Interviewer: The target is a peptidase MA-like domain-containing protein from unclassified Candidatus Omnitrophota.

Target sequence: MRRLCGYTLAFAFLLYCPVRAWAQSGKSFLTQYATVYYSEDRDLDDFFWKLGGQKLEFTQDKELAKNRIDRLVNRVNLILDMWPKDFKIFIYVERGALQANKVAYYDEGAKAIHISVDYASDGVLAHEIAHAIINKYFSSPIPTKTKEILCQYVDEHLWRDY

Starting binder: RSRLIRELLKLLKELQKLQKNGNDESAEQEAQLMAQLDALADEFAASRDFSSSSSSRGGSDSEDEDDSFMRRFRRYRAS

Predicted complex (target, then binder):
């Protein structure tokens, strides 16, 4: 043990800072339903290419980028027939693998989706949005198996024509 | 399988109504609905190809590599 008091203070700040440091150093924009965080403009452009195969110059056409996110949220609302009030989430657009075996996940406590640009798709993002919508829609947690079935169903039926 | 999804969604609508109208009796009814949801989810899993729990692989491994062309076409047809 080198310094007990010094470690305690530094450790407390280090534990508290990781999410804040990411938010402070990155860029963000708001939509009706989301705050989207990203590190640099290329990450955002690549992300939207992955979502629909369309390059967006977000700095020049912010409304198209915002509308793409909000349309995906509303599509999930429609598929599930779940329309939670005051729905708001965070979306962290990241690079590389996020965890050892995940390309995206939903952090329920933070109401935050983490998604890797390298593996992103509209289906991957919609799956995580479904987690968020279900969690907001029900006042008590529904069974985990049921939730995962619904989220997979959303992915499978995202843009089905009838 | 799509029948099972419709039954799940129907039970979930009943559950949301029950949670909204909450009283002492609704706790027992809620528990019964939760059990019915579990049973239906188990039936769904038994009738499918065991698509593994998506917590680790939610379409991430193969979708990005195999079907990028088909995703572009899927986008065109969705609207």
């Amino acid at each position: 043990m080198r310094r007990l008091c010094g470690y305690t203070l530094a450790f407390a700040f280090l534990l508290y800072c990781p999410v804040r440091a990411w938010a402070q150093s990155g860029k963000s924009f708001l939509t009706q339903y989301a705050t989207v965080y990203y590190s640099e403009d290329r990450d955002l452009d690549d992300f939207f290419w992955k979502l629909g195969g369309q390059k967006l110059e977000f700095t020049q056409d912010k409304e198209l980028a915002k509308n793409r996110i909000d349309r995906l949220v509303n599509r999930v609302n429609l598929i599930l027939d779940m329309w939670p009030k005051d729905f708001k989430i965070f979306i962290y657009v990241e690079r590389g693998a996020l965890q050892a075996n995940k390309v995206a996940y939903y952090d329920e406590g933070a109401k935050a989706i983490h998604i890797s640009v390298d593996y992103a798709s509209d289906g991957v993002l919609a799956h995580e949005i479904a987690h968020a919508i279900i969690n907001k829609y029900f006042s008590s947690p529904i069974p985990t198996k049921t939730k995962e079935i619904l989220c997979q169903y959303v992915d499978e039926h995202l843009w089905r024509d009838y | 399988r799509s029948r099972l999804i419709r039954e799940l969604l129907k039970l979930l609508k009943e559950l949301q109504k029950l949670q909204k109208n909450g009283n002492d009796e609704s706790a027992e009814q809620e528990a019964q609905l939760m059990a019915q949801l579990d049973a239906l989810a188990d039936e769904f899993a038994a009738s499918r190809d065991f698509s593994s729990s998506s917590s680790s692989r939610g379409g991430s491994d193969s979708e990005d590599e195999d079907d990028s062309f088909m995703r572009r076409f899927r986008r065109y047809r969705a609207s």

Designer: All structures and binding changes here are computed predictions, not measurements.

Interviewer: Before I order the binder with L12F, S55E and R71K, are they predicted to hurt binding?

Designer: Yes, badly. Binder L12, in helix 1, nestles among target F138, I142, T146 and L150, while S55 and R71 make no lasting contact. The variant cannot be placed reliably. Crowding by the phenylalanine is plausible, though untested alone.

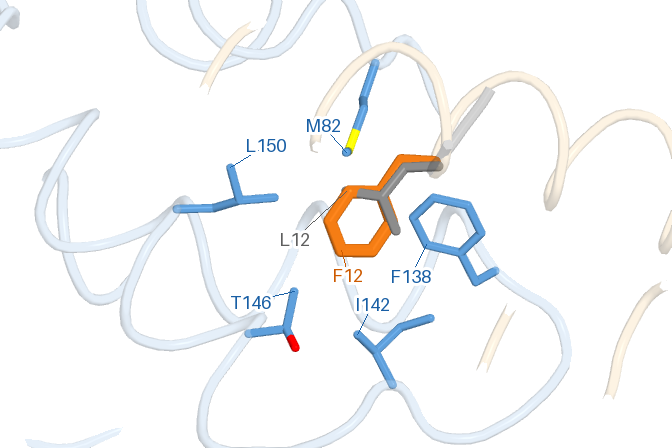
L12F beside target F138, I142, T146 and L150, with the old side chain gray, the new one orange and target residues blue. Throughout, dashed lines are the polar contacts of just the one model drawn; the text counts only contacts that most of the models share.

Interviewer: Are Q19E and D64Q predicted to strengthen or weaken binding?

Designer: To weaken it. Binder E19 keeps glutamine's contact with target F138 and the S139 backbone, and adds hydrogen bonds to S140. But the binder shifts, its E30 losing target S140 and its L37 losing P143. Position 64 stays off the interface.

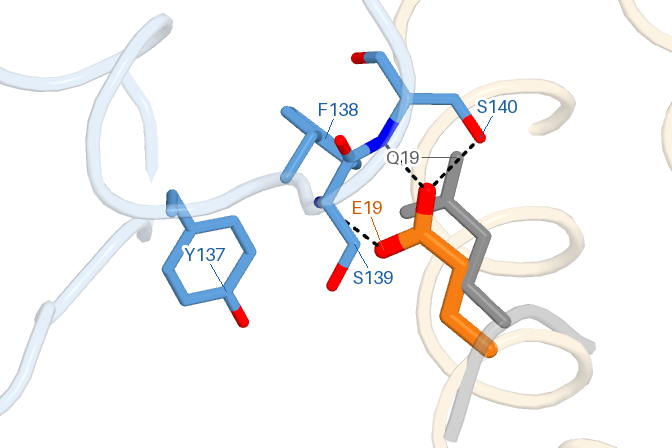
Q19E with target Y137, F138, S139 and S140.

Interviewer: How do L9F, Q16K, Q19E and Y76R alter predicted recognition?

Designer: It improves, making this the new parent. Binder L9 only grazed the target, whereas F9 rests against target L80, L150 and Y153, apparently filling a hydrophobic patch. Binder K16 hydrogen-bonds to the target's Y137 backbone, E19 holds the S139 backbone, and R76 makes no steady contact. No mutation can take sole credit.

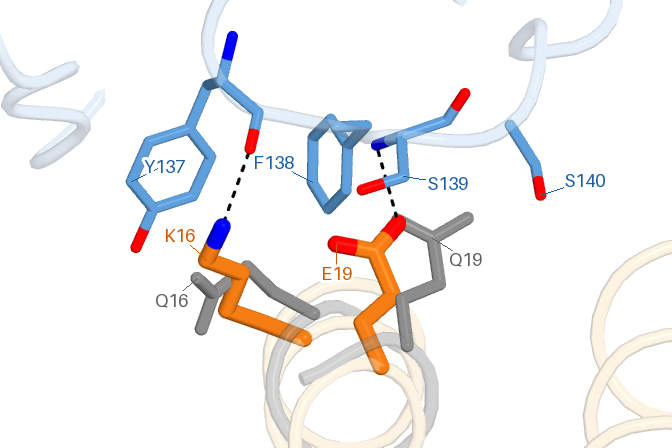
Q19E and Q16K with target Y137, F138, S139 and S140.

Interviewer: Are F9W, L12F and M70Y likely to strengthen binding?

Designer: No, the prediction is far weaker, with no dependable binding arrangement. Binder F9 and L12 both touch target L150 in the parent, so enlarging them together may overfill that surface. Binder M70 was only peripheral.

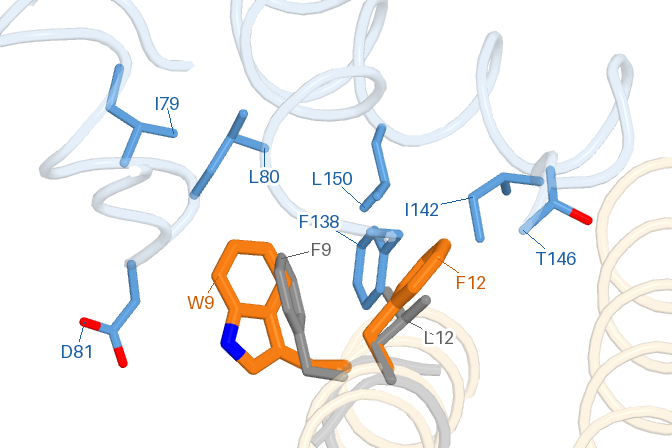
F9W and L12F near target L80, F138, I142 and L150.

Interviewer: Tag the prediction for F9N with L15F: better, worse or tie.

Designer: Worse, by a lot. Binder N9 gives up target L80 and Y153 and only brushes L150. Binder F15 reaches beyond target F138 to S140 and I142, but that probably cannot repay putting a small polar amide on a hydrophobic patch.

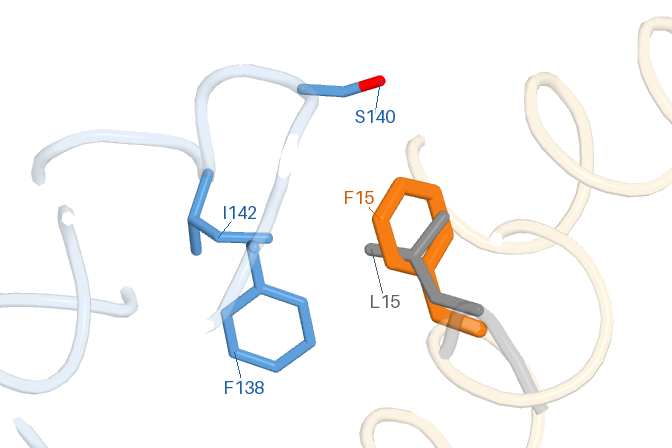
L15F with target F138, S140 and I142.

Interviewer: Should I expect F9I, L12F, F69Y and R77L to hurt binding?

Designer: Yes, severely, and the placement is uncertain. In the parent, binder F9 and F69 both touch target Y153, while R77 has no stable partner. Every design containing L12F has lost a reliable fit, which casts suspicion on it without isolating it.

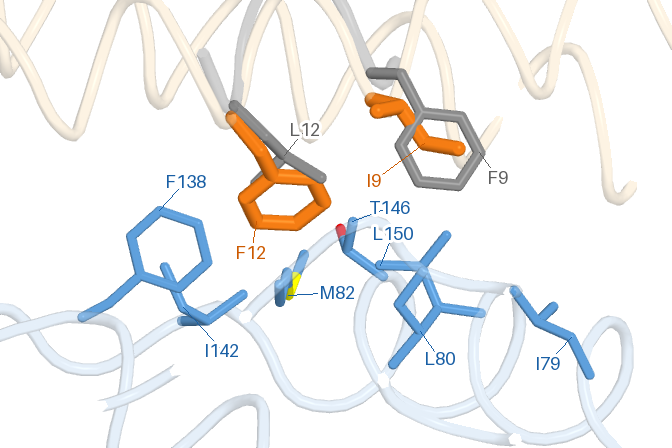
L12F and F9I near target L80, F138, I142 and L150.

Interviewer: Do K13A, D42Q, F44Y and F69L strengthen or weaken predicted binding?

Designer: Neither, so the parent stays. The binder loses its salt bridge from D42 to target K145, its F69 contact with Y153 and K13's faint touch on D81. Binder Y44 still meets target I149. New contacts, from binder M34 to target I142 and L37 to T146, may compensate.

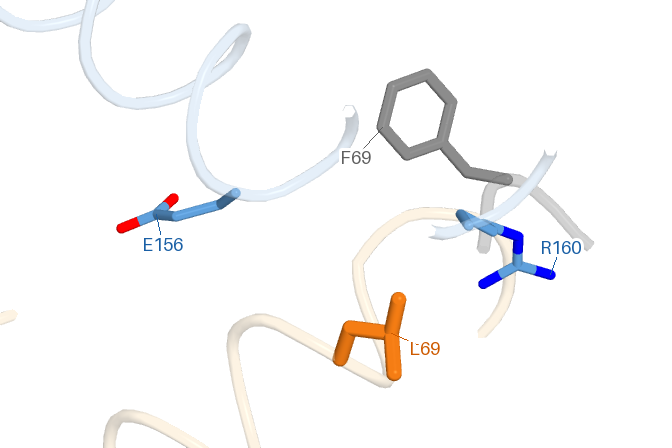
F69L with target E156 and R160, the old binder laid onto the new pose.

Interviewer: What do L8R, E19D, E30D and A41L do to modelled recognition?

Designer: It worsens sharply, leaving no trustworthy complex. Binder L8 lay against target T146, I149 and L150, a largely hydrophobic spot that should suit arginine poorly. Shortening the acids near target S139 and S140, or enlarging binder A41 beside target K145, could also contribute.

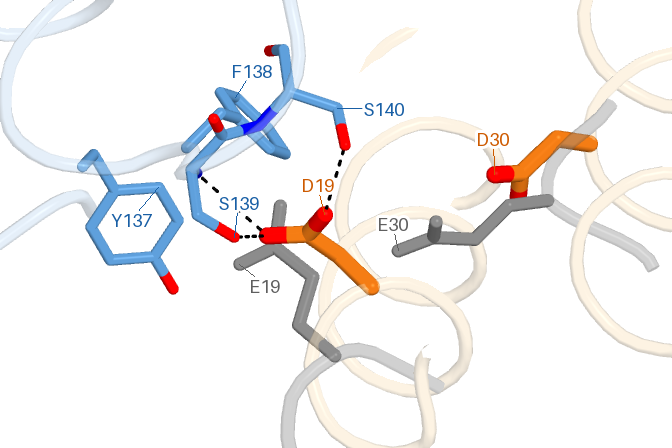
E19D and E30D with target Y137, F138, S139 and S140.

Interviewer: Would L12V, L15I and F73Q be expected to strengthen binding?

Designer: No, to weaken it. Binder V12 and I15 still touch target F138, but valine no longer reaches L150, and position 73 stays out of contact. Leucine's length may matter at 12, although helices also generally dislike beta-branched residues like these.

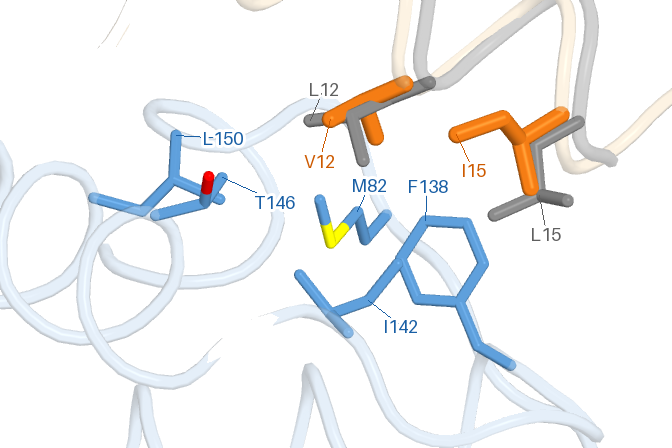
L12V and L15I near target F138, I142, T146 and L150.

Interviewer: Better, worse or tie for the prediction with E19M, A41M, F69L and M70Q?

Designer: Tie. Binder M19 loses its hydrogen bond but lies against target F138 and S140. M41 extends from target K145 to T146 and I149, Q70 bonds to the target's N101 backbone, and L69 leaves Y153. Meanwhile binder L8 loses its contacts, so gains and losses may cancel.

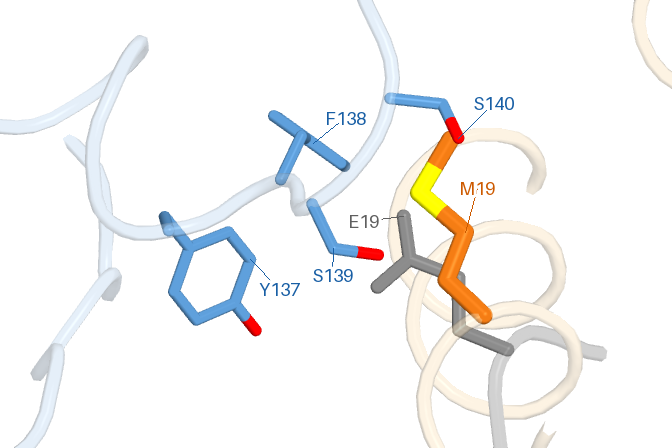
E19M with target Y137, F138, S139 and S140.

Interviewer: Before ordering I5V, F9L and E19D, should I expect binding to suffer?

Designer: Yes. Binder V5 keeps target Y153, but L9 loses it, and D19 bonds to S139 while leaving F138. Binder L8 and L12 also slip off target L150. The smaller side chains seem to cover this surface less fully.

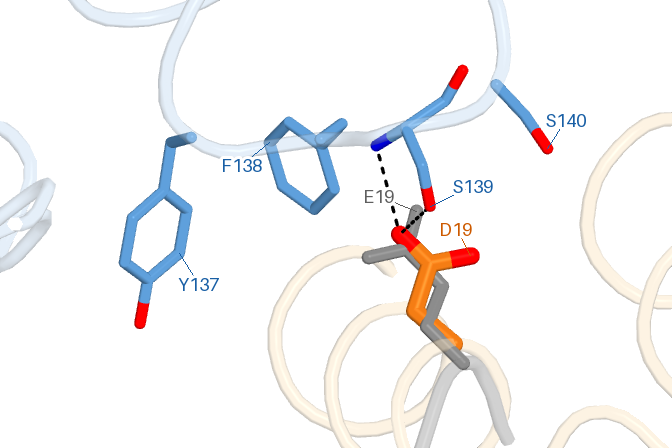
E19D with target Y137, F138, S139 and S140.

Interviewer: Are R1M, I5M and D64E predicted to strengthen or weaken binding?

Designer: To strengthen it, and all are carried forward. Binder M1 brushes target Y153, where arginine had no steady contact, and M5 keeps isoleucine's contact with that ring. Flexible methionines may suit an aromatic face. Binder R48 also gains a hydrogen bond to target Q152, while E64 remains unengaged.

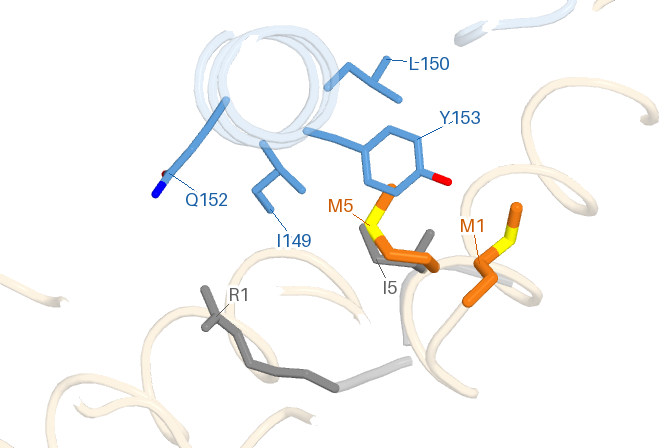
I5M and R1M with target I149, L150, Q152 and Y153.

Interviewer: How does predicted recognition change with L8I and M34L?

Designer: It improves, giving a new parent. Binder I8 trades target T146 and L150 for I149. In helix 2, L34 moves from target P143 to S140, P141 and I142. Binder M5, L15 and K16 gain contacts too, suggesting that both helices seat better.

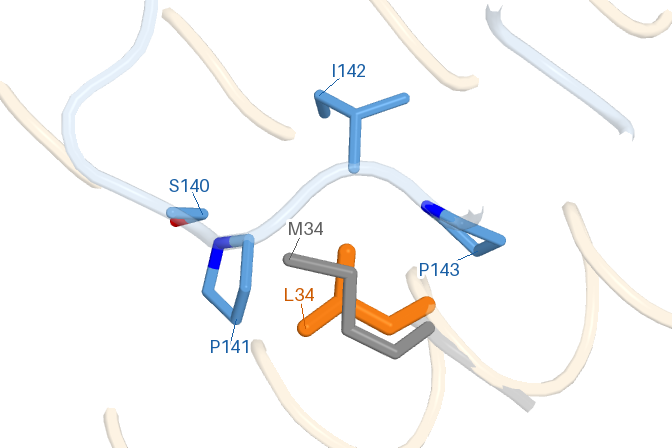
M34L with target S140, P141, I142 and P143.

Interviewer: Are M1W, E19N, D42Q and M70W likely to strengthen binding?

Designer: No, predicted binding falls steeply. Binder W1 adds target E156 to its Y153 contact, and W70 finds no partner. N19 still hydrogen-bonds to the target's serines, but it and binder K16 both lose F138, and Q42 forfeits the K145 salt bridge. D42Q appeared in an earlier tie, so losing F138 may matter more.

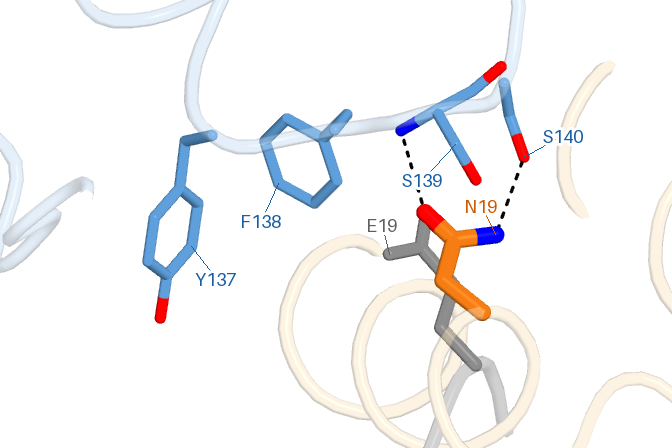
E19N with target Y137, F138, S139 and S140.

Interviewer: Which tag does the prediction give M1R, M5V and L15K?

Designer: Worse. Binder R1 leaves target Y153, and V5 keeps that ring but loses I149. K15 hydrogen-bonds to target S140, while binder E19 loses its bond to that side chain and E30 its close contact. The new bonds apparently do not offset the losses.

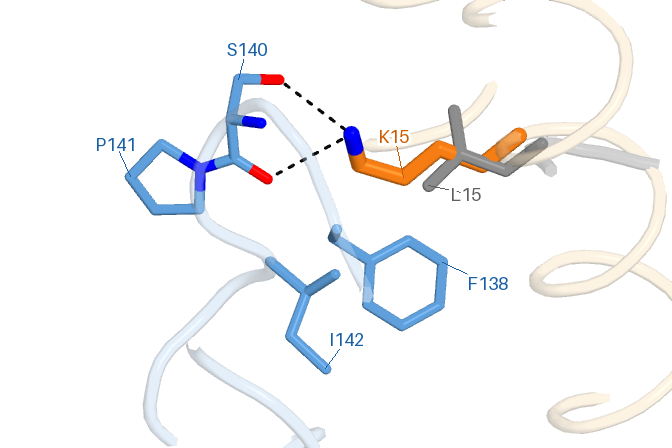
L15K with target F138, S140, P141 and I142.

Interviewer: If I order S68R with F73L, is binding predicted to suffer?

Designer: No, it is essentially unchanged, and the parent stays. Both sit in binder helix 4, without lasting target contact before or after. Binder L34 loses target S140 at no evident cost.

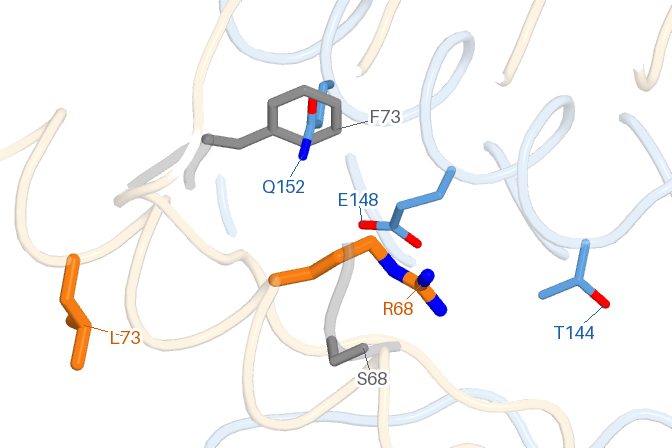
F73L and S68R with target T144, E148 and Q152, the old binder laid onto the new pose.

Interviewer: Do K16R and S62Q strengthen or weaken predicted binding?

Designer: Neither, so they are not kept. Binder R16 loses target F138 but preserves the hydrogen bond to the Y137 backbone, which either long basic side chain can donate. Position 62 stays off the interface.

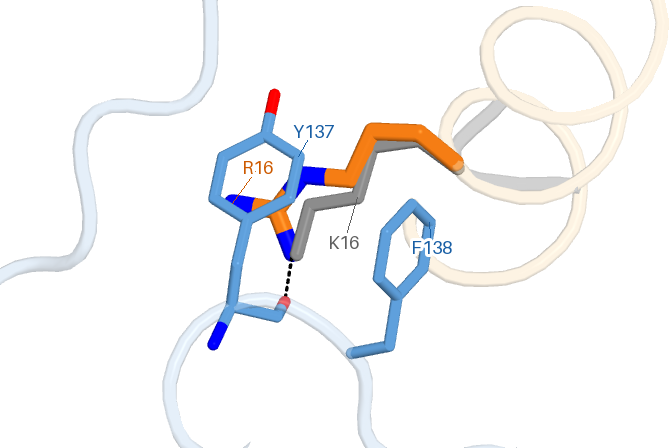
K16R with target Y137 and F138.

Interviewer: Which design is best overall?

Designer: The one that adds L8I and M34L to the earlier R1M, I5M, L9F, Q16K, Q19E, D64E and Y76R. Its modelled interface is confident, and it is predicted to bind far better than the start.

Final binder: MSRLMREIFKLLKELKKLEKNGNDESAEQEAQLLAQLDALADEFAASRDFSSSSSSRGGSDSEEEDDSFMRRFRRRRAS

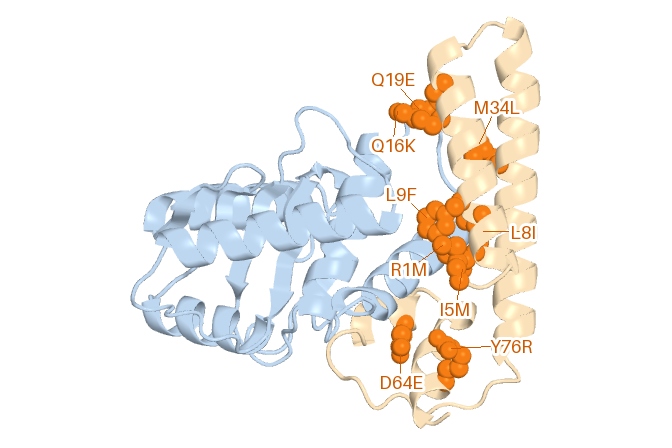
The final complex, with the target pale blue, the binder pale orange and side chains that differ from the start as orange spheres.

Interviewer: What does this target want from a binder?

Designer: The predictions favor a hydrophobic stripe along binder helix 1: methionines at 1 and 5 against target Y153, isoleucine at 8 on I149, phenylalanine at 9 across L80, L150 and Y153, and leucines at 12 and 15 on F138. They favor lysine or arginine at 16 for the target's Y137 backbone, and a side chain at 19 long enough to reach F138, such as glutamate or methionine.

In binder helix 2, L34, L37 and F44 cover the target from S140 to I149, with E30 bonding to S140 and R48 pairing with E156. The salt bridge from binder D42 to target K145 looks less essential, and binder helices 3 and 4 contribute little directly.

Since mutations always came in groups, the warnings are inferences. The predictions disfavor resizing binder L12, replacing F9, putting a charge at 8 or 15, and shortening position 19 to aspartate or asparagine.